# Tuning a minibinder against a 6-phosphofructo-2-kinase domain

The target is a 6-phosphofructo-2-kinase domain-containing protein from Amniota, possibly just one domain of it.

Target sequence: MTNSPTLIVMIGLPARGKTYMSKKLTRYLNWIGVPTKVFNLGVYRREAVQSYKSYDFFRHDNKEAMKIRKQCALVALEDVKAYVTEDGGQIAVFDATNTTRERRDLILNFAKENAYKVFFVESVCDDPEVIAANILVGAECS

Starting minibinder: MKVFELVVRLKYGNTTITFRIRVYVDDSVDEEEAVFIARAIVHVLKHFFRRSAGDVEIEVVVIYSDD

The predicted pose of the binder on its target:
């Protein structure tokens, strides 16, 4: 149990398993009485892309894509802050697979500014047999 | 920042598949808090893989990195 609001950042997990793990961790923590919510950057990105389609004729390079990704991360972090301060949240599970060093630094700076504790949870999976066996794919099928 | 590692071994018949989950913990987190979160992750992993693997073994290894 933490004595400060806590961020659990899910990184490096295979794409098909990460959302399942984030949701199940959140469900478990709520079940044992720790108010927890998941913040999935994929969801934020899909919503931003819908808005972006209204302006497609102005966007044509990787710089705009990087701006959208950064903006989505910032919006999600502000929603984390609102959850903690307004809804009595204790743990935020930040689903940010494929996090760059820049994004990790962004999250760390945010946590420092708000006195939040941080856990980074990373899958260290460089074995092709694990990938080929689709272990974390099975997570999504259930 | 402190580091825990969860070594997950899944047995599928004659095959054992091993992967690691590394947990980086902010220096302000005390050991009891870190153990609490580590146990939550272990619980979720065992619950999930018990449905498909014949046996699920998870070893918690404490690794300290002072940077």
């Amino acid at each position: 149990m933490t004595n400060s609001p806590t961020l659990i950042v899910m990184i490096g997990l295979p794409a098909r398993g990460k959302t399942y793990m984030s949701k199940k961790l959140t469900r478990y923590l709520n079940w044992i009485g720790v108010p927890t919510k998941v913040f999935n950057l994929g969801v934020y990105r899909r919503e931003a892309v819908q808005s972006y389609k209204s302006y497609d004729f102005f966007r044509h390079d990787n710089k705009e894509a990087m701006k959208i990704r950064k903006q989505c991360a910032l919006v999600a972090l502000e929603d984390v802050k609102a959850y903690v301060t307004e809804d009595g949240g204790q743990i935020a599970v930040f689903d940010a697979t494929n996090t760059t060093r820049e994004r990790r630094d962004l999250i760390l700076n945010f946590a420092k500014e708000n006195a939040y504790k941080v856990f980074f949870v990373e899958s260290v999976c460089d074995d092709p047999e694990v990938i080929a066996a689709n272990i974390l794919v099975g997570a999504e099928c259930s | 920042m402190k580091v825990f590692e969860l070594v997950v071994r899944l047995k599928y018949g004659n095959t054992t598949i091993t992967f690691r989950i590394r947990v980086y913990v902010d220096d302000s987190v005390d050991e009891e808090e870190a153990v609490f979160i580590a146990r939550a992750i272990v619980h979720v992993l065992k619950h999930f893989f018990r449905r498909s693997a014949g046996d699920v073994e998870i070893e918690v290894v404490v690794i300290y990195s002072d940077d």

Every structure and binding effect here is computed, and none has been measured.

## V25L, H43F and V44I

In the model, do V25L, H43F and V44I tighten or loosen the complex? They loosen it greatly, so the starting design remains the current lead.

Strand position 25 still touches target F119, and helix position 43 still meets target Y28. Binder I44 keeps valine's contacts with target M21, K24 and L25 and adds Y28. The larger side chains may crowd the interface, but no single one can be blamed.

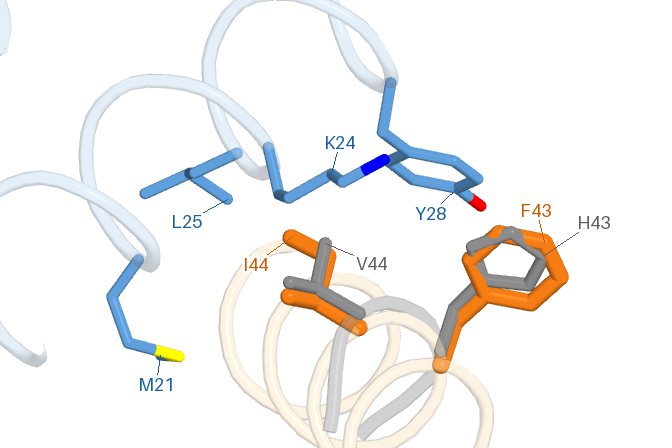
V44I and H43F, with old side chains in gray, new ones in orange, and target M21, K24, L25 and Y28 in blue. Only one of the repeated predictions is pictured each time, with dashes for its possible hydrogen bonds; the text goes by what most predictions agree on, which may be fewer bonds.

## I37P

Does I37P impair predicted binding? Yes, severely.

The isoleucine reaches from the binder's helix to target I8 and F119, while proline retains only F119. Binder D26 also stops packing against target V118. Proline lacks a backbone NH, so it probably disturbs the helix as well as shrinking a hydrophobic contact.

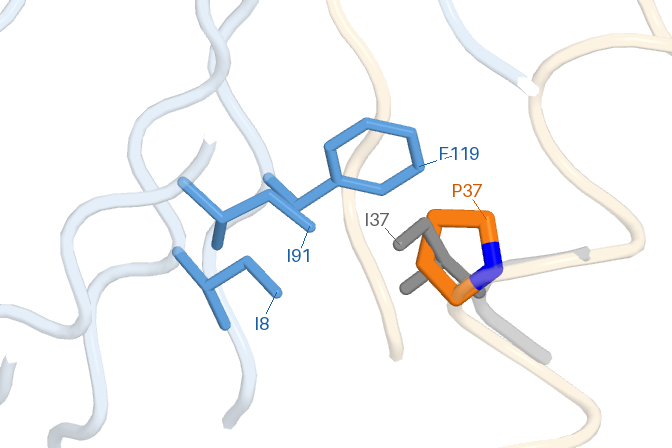
I37P beside target I8, I91 and F119.

## Y24F, V29L and F48Y

Should I expect Y24F, V29L and F48Y to boost binding? No, expect a steep decline.

Removing the hydroxyl at strand position 24 costs a hydrogen bond to target E122. Loop position 29 keeps target K117 and F119, and helix position 48 expands from target Y20 to G17 and M21 as well. These contacts do not clearly account for so large a drop.

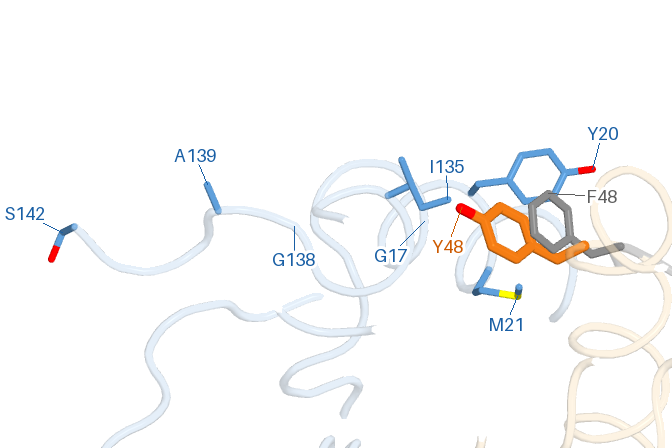
F48Y among target residues including G17, Y20 and M21.

## A40V

Does A40V tighten or loosen the modelled complex? Neither, and the current lead stays.

This helix alanine rests against target Y28. Valine also reaches L29, but binder I41 loses touch with target V121, so gain and loss may cancel.

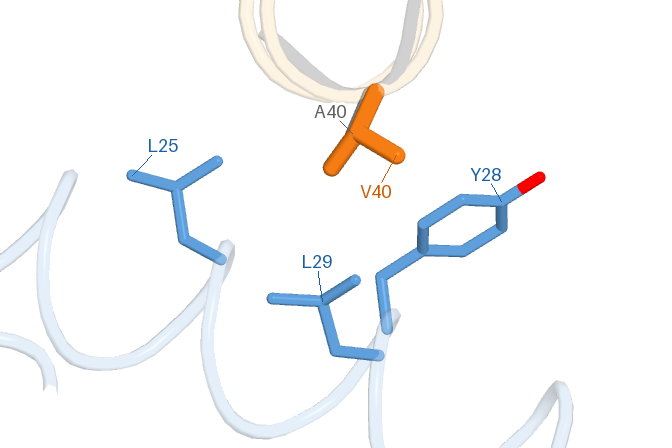
A40V facing target L25, Y28 and L29.

## Y12F, I21N and V25W

Do Y12F, I21N and V25W impair predicted binding? Yes, by a wide margin.

All three sit in strands. Position 12 loses target I135 and only grazes N134, while position 21 turns a faint contact into a hydrogen bond with target S123. Binder W25 still meets target F119, but neighbouring D26 loses its backbone hydrogen bond and packing with target V118. The bulky tryptophan may pry the strands apart, though it is not tested alone.

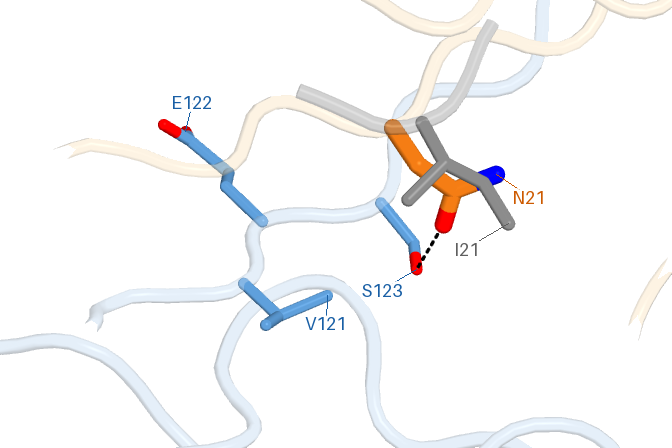
I21N alongside target V121, E122 and S123.

## Y24A, A40S and R51E

Should I expect a boost from Y24A, A40S and R51E? No, expect weaker binding.

Alanine at 24 keeps the backbone bond to target F120 but gives up the tyrosine's packing on F120 and E122 and its hydrogen bond to E122. Binder S40 still touches target Y28, while helix position 51 loses its hydrogen bond to target Y20. Any of these substitutions could contribute.

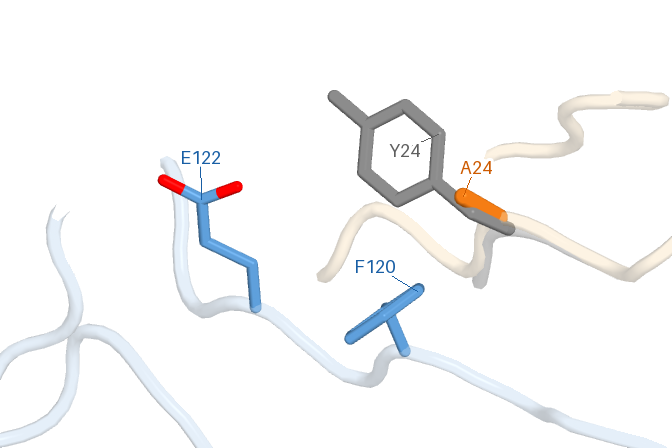
Y24A opposite target F120 and E122.

## A40I

In the model, does A40I tighten or loosen the complex? It loosens it.

Isoleucine adds target L25 and L29 to alanine's Y28 contact, and binder F48 picks up target G17. However, binder I41 loses target V121, and Y24 loses its hydrogen bond to target E122. Since valine is tolerated, isoleucine probably just exceeds the available room.

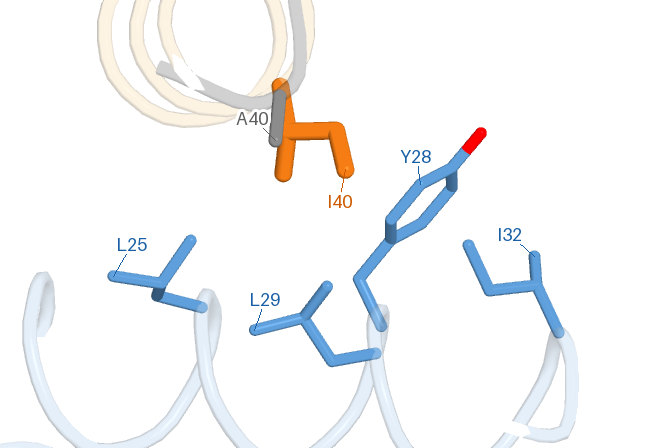
A40I against target L25, Y28, L29 and I32.

## F36Y

Does F36Y impair binding in the prediction? Yes, it does.

The helix phenylalanine lies against target M1, L29, I32 and V34. Tyrosine loses L29, although binder I21 gains contact with target S123. A hydroxyl is costly to bury without a partner, which may be why it suits this greasy patch poorly.

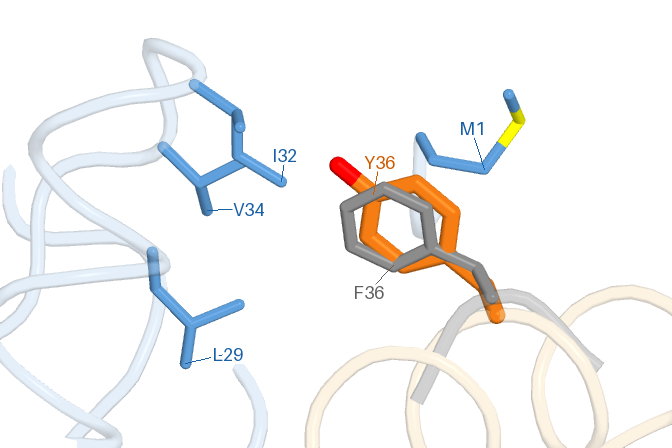
F36Y with target M1, L29, I32 and V34.

## F36K, I37S and V44T

Should I expect F36K, I37S and V44T to boost binding? No, expect a sharp fall.

The original helix residues cover a hydrophobic surface that includes target L29, I32, I8, F119, M21 and L25. With charged or polar replacements, the model cannot place the binder reliably, so the new contacts are unknown. Losing so much nonpolar surface is the likely cause.

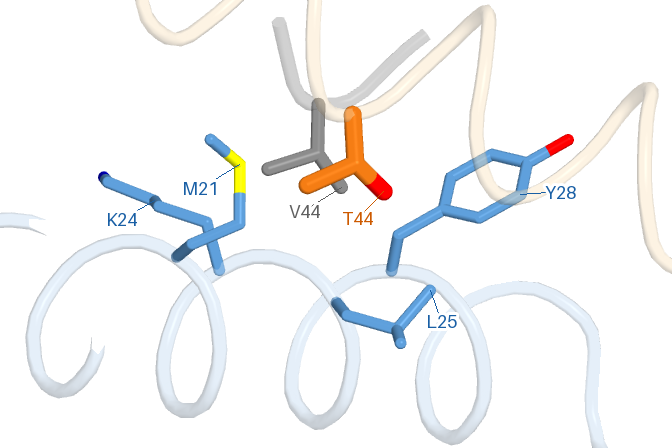
V44T near target M21, K24, L25 and Y28.

## R20T

Does R20T tighten or loosen the computed complex? It loosens it.

Arginine and threonine at this strand position both make the backbone hydrogen bond to target V124, so the contacts leave the decline unexplained.

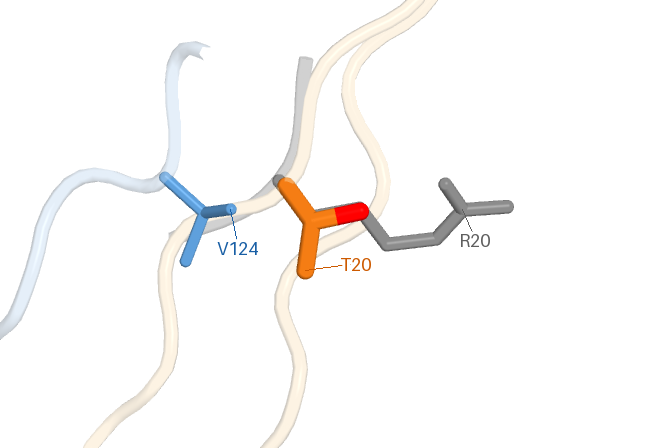
R20T next to target V124.

## D26T

Does D26T impair predicted binding? No, it improves it, and this mutant becomes the current lead.

In the loop just after the binder's second strand, threonine preserves aspartate's backbone bond and packing with target V118. It also adds a side-chain hydrogen bond to the V118 backbone, plausibly securing the end of the strand pairing. The gain comes even though binder Y24 loses its bond to target E122.

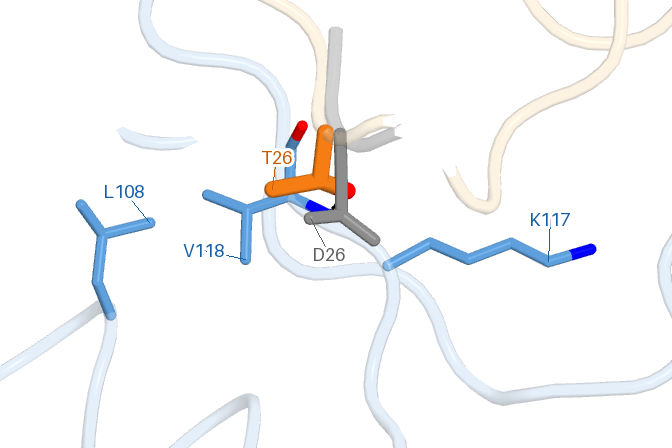
D26T with target L108, K117 and V118.

## I21Q, F48L and S52G

Should I expect I21Q, F48L and S52G to boost binding? No, expect a decline from the D26T lead.

Position 21 trades packing on target S123 for a hydrogen bond. Leucine at 48 keeps target Y20 but loses G17, and helix position 52 only brushes target V137 either way. Binder Y24 regains its bond to target E122, while H47 loses one to target Y20. Reduced packing or a glycine-weakened helix could be responsible.

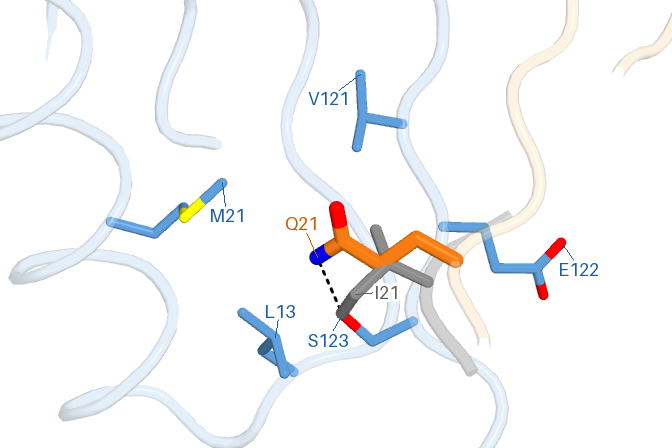
I21Q near target L13, M21, V121, E122 and S123.

## S28N, I41L and F49Y

In the model, do S28N, I41L and F49Y tighten or loosen the complex? They tighten it, and all three join D26T in the current lead.

Loop serine 28 scarcely reaches target K117, whereas asparagine packs against it and hydrogen-bonds to the backbone of target Y116. In the helix, position 41 switches from target V121 to L25, and position 49, which had no steady partner, now meets target V137. Binder Y24 recovers its bond to target E122, while binder M1 loses target L108 and F120. The substitutions share the credit.

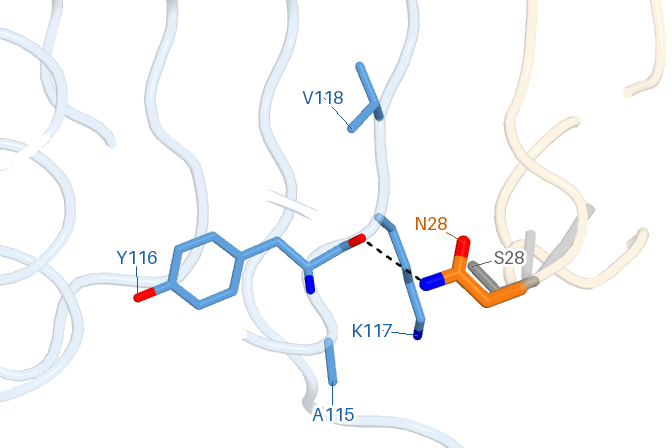
S28N beside target A115, Y116, K117 and V118.

## T15R

Does T15R impair predicted binding? No, binding is about the same, and the current lead is kept.

Arginine could in principle form a salt bridge with target E129, but like the threonine at this strand position, it only skims it.

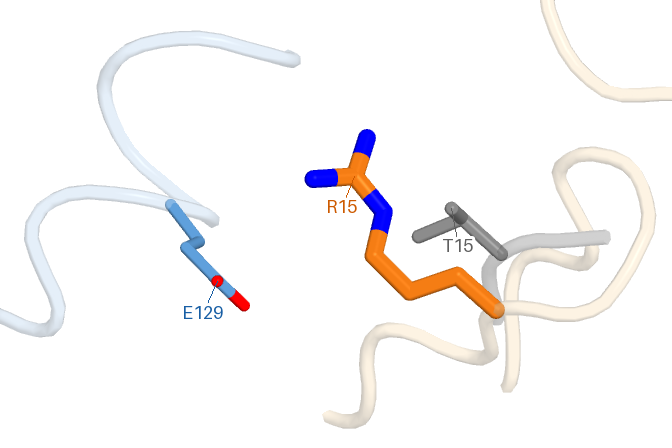
T15R near target E129.

## G54I

Should I expect G54I to boost binding? No, expect little change, so it is not carried forward.

Neither residue at this position in the third strand has a lasting target contact. Binder E33 newly touches target M1, with no evident benefit.

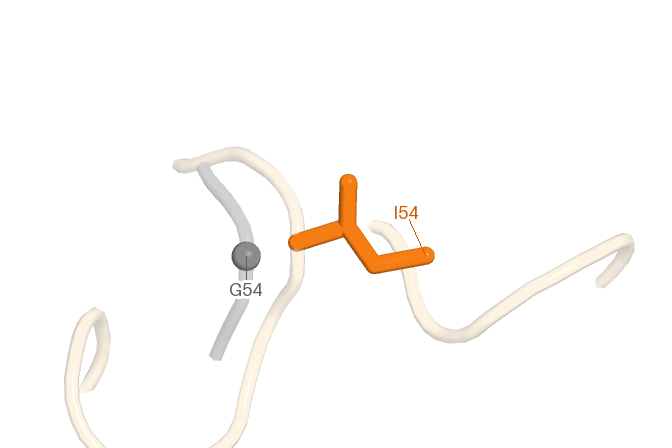
G54I, with no target residue close enough to draw.

## T18F

Does T18F tighten or loosen the modelled complex? Neither, so threonine stays.

Both side chains at this strand position only graze target V130. The ring apparently finds little to pack against.

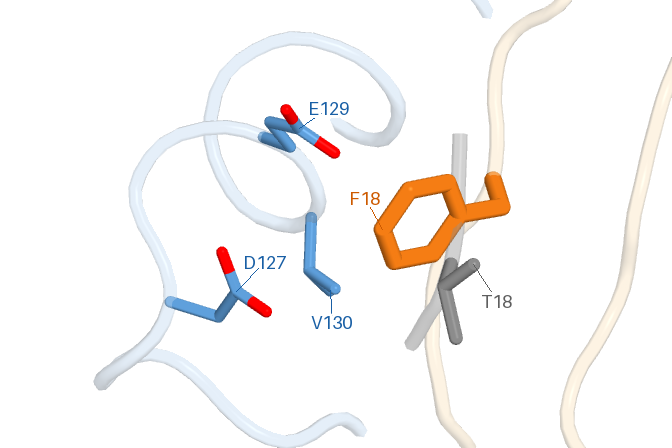
T18F near target D127, E129 and V130.

## N28I

Does N28I impair predicted binding? No, it is left about intact, and the current lead keeps asparagine.

Isoleucine retains the packing on target K117 but loses the hydrogen bond to Y116. That bond therefore looks dispensable, at least when a nonpolar side chain takes its place.

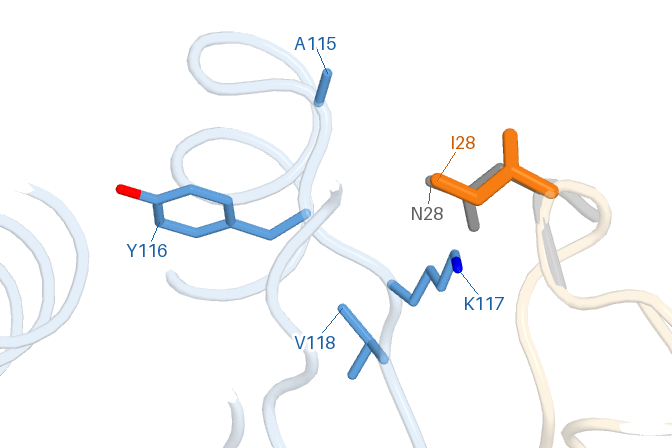
N28I beside target A115, Y116, K117 and V118.

## The final design and what this target wants

The best design carries D26T, S28N, I41L and F49Y. It is predicted to bind far better than the starting design, with a confidently modelled interface.

Final sequence: MKVFELVVRLKYGNTTITFRIRVYVTDNVDEEEAVFIARALVHVLKHFYRRSAGDVEIEVVVIYSDD

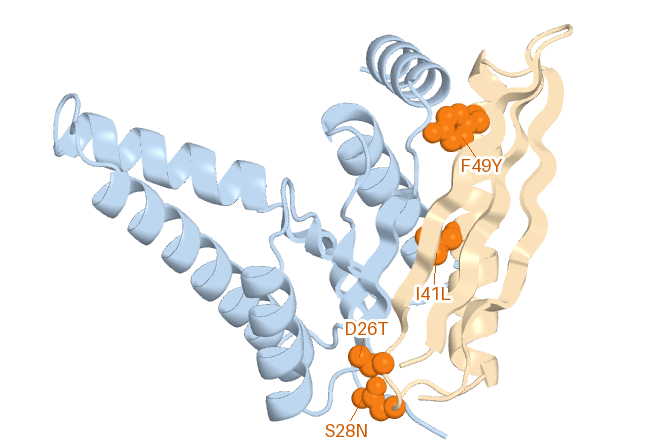
The final complex, with the target in pale blue, the binder in pale orange and the substituted side chains as orange spheres.

The predictions favor a binder that pairs a strand with the target and lays a helix alongside. Binder R20, R22, Y24 and T26 make backbone hydrogen bonds to target V124, E122, F120 and V118. Threonine at 26 is the one substitution shown to help alone, and arginine outperforms threonine at 20. Keeping Y24 and V25 looks prudent, though they are only changed in combinations. Position 28 accepts asparagine or isoleucine against target K117, which also forms a salt bridge with binder E33.

On the helix, the predictions favor a closely fitted hydrophobic face: phenylalanine at 36 against target L29, I32 and V34, isoleucine at 37 against I8 and F119, and alanine or valine at 40 against Y28. Binder L41, V44, L45 and F48 cover target Y20, M21, K24 and L25, and Y49 reaches V137, though their individual contributions are unresolved.

The model disfavors proline at 37, polar groups on this hydrophobic face and excess bulk at 40. The larger side chains tried at 15, 18 and 54, where the target is mostly out of reach, bring no predicted gain.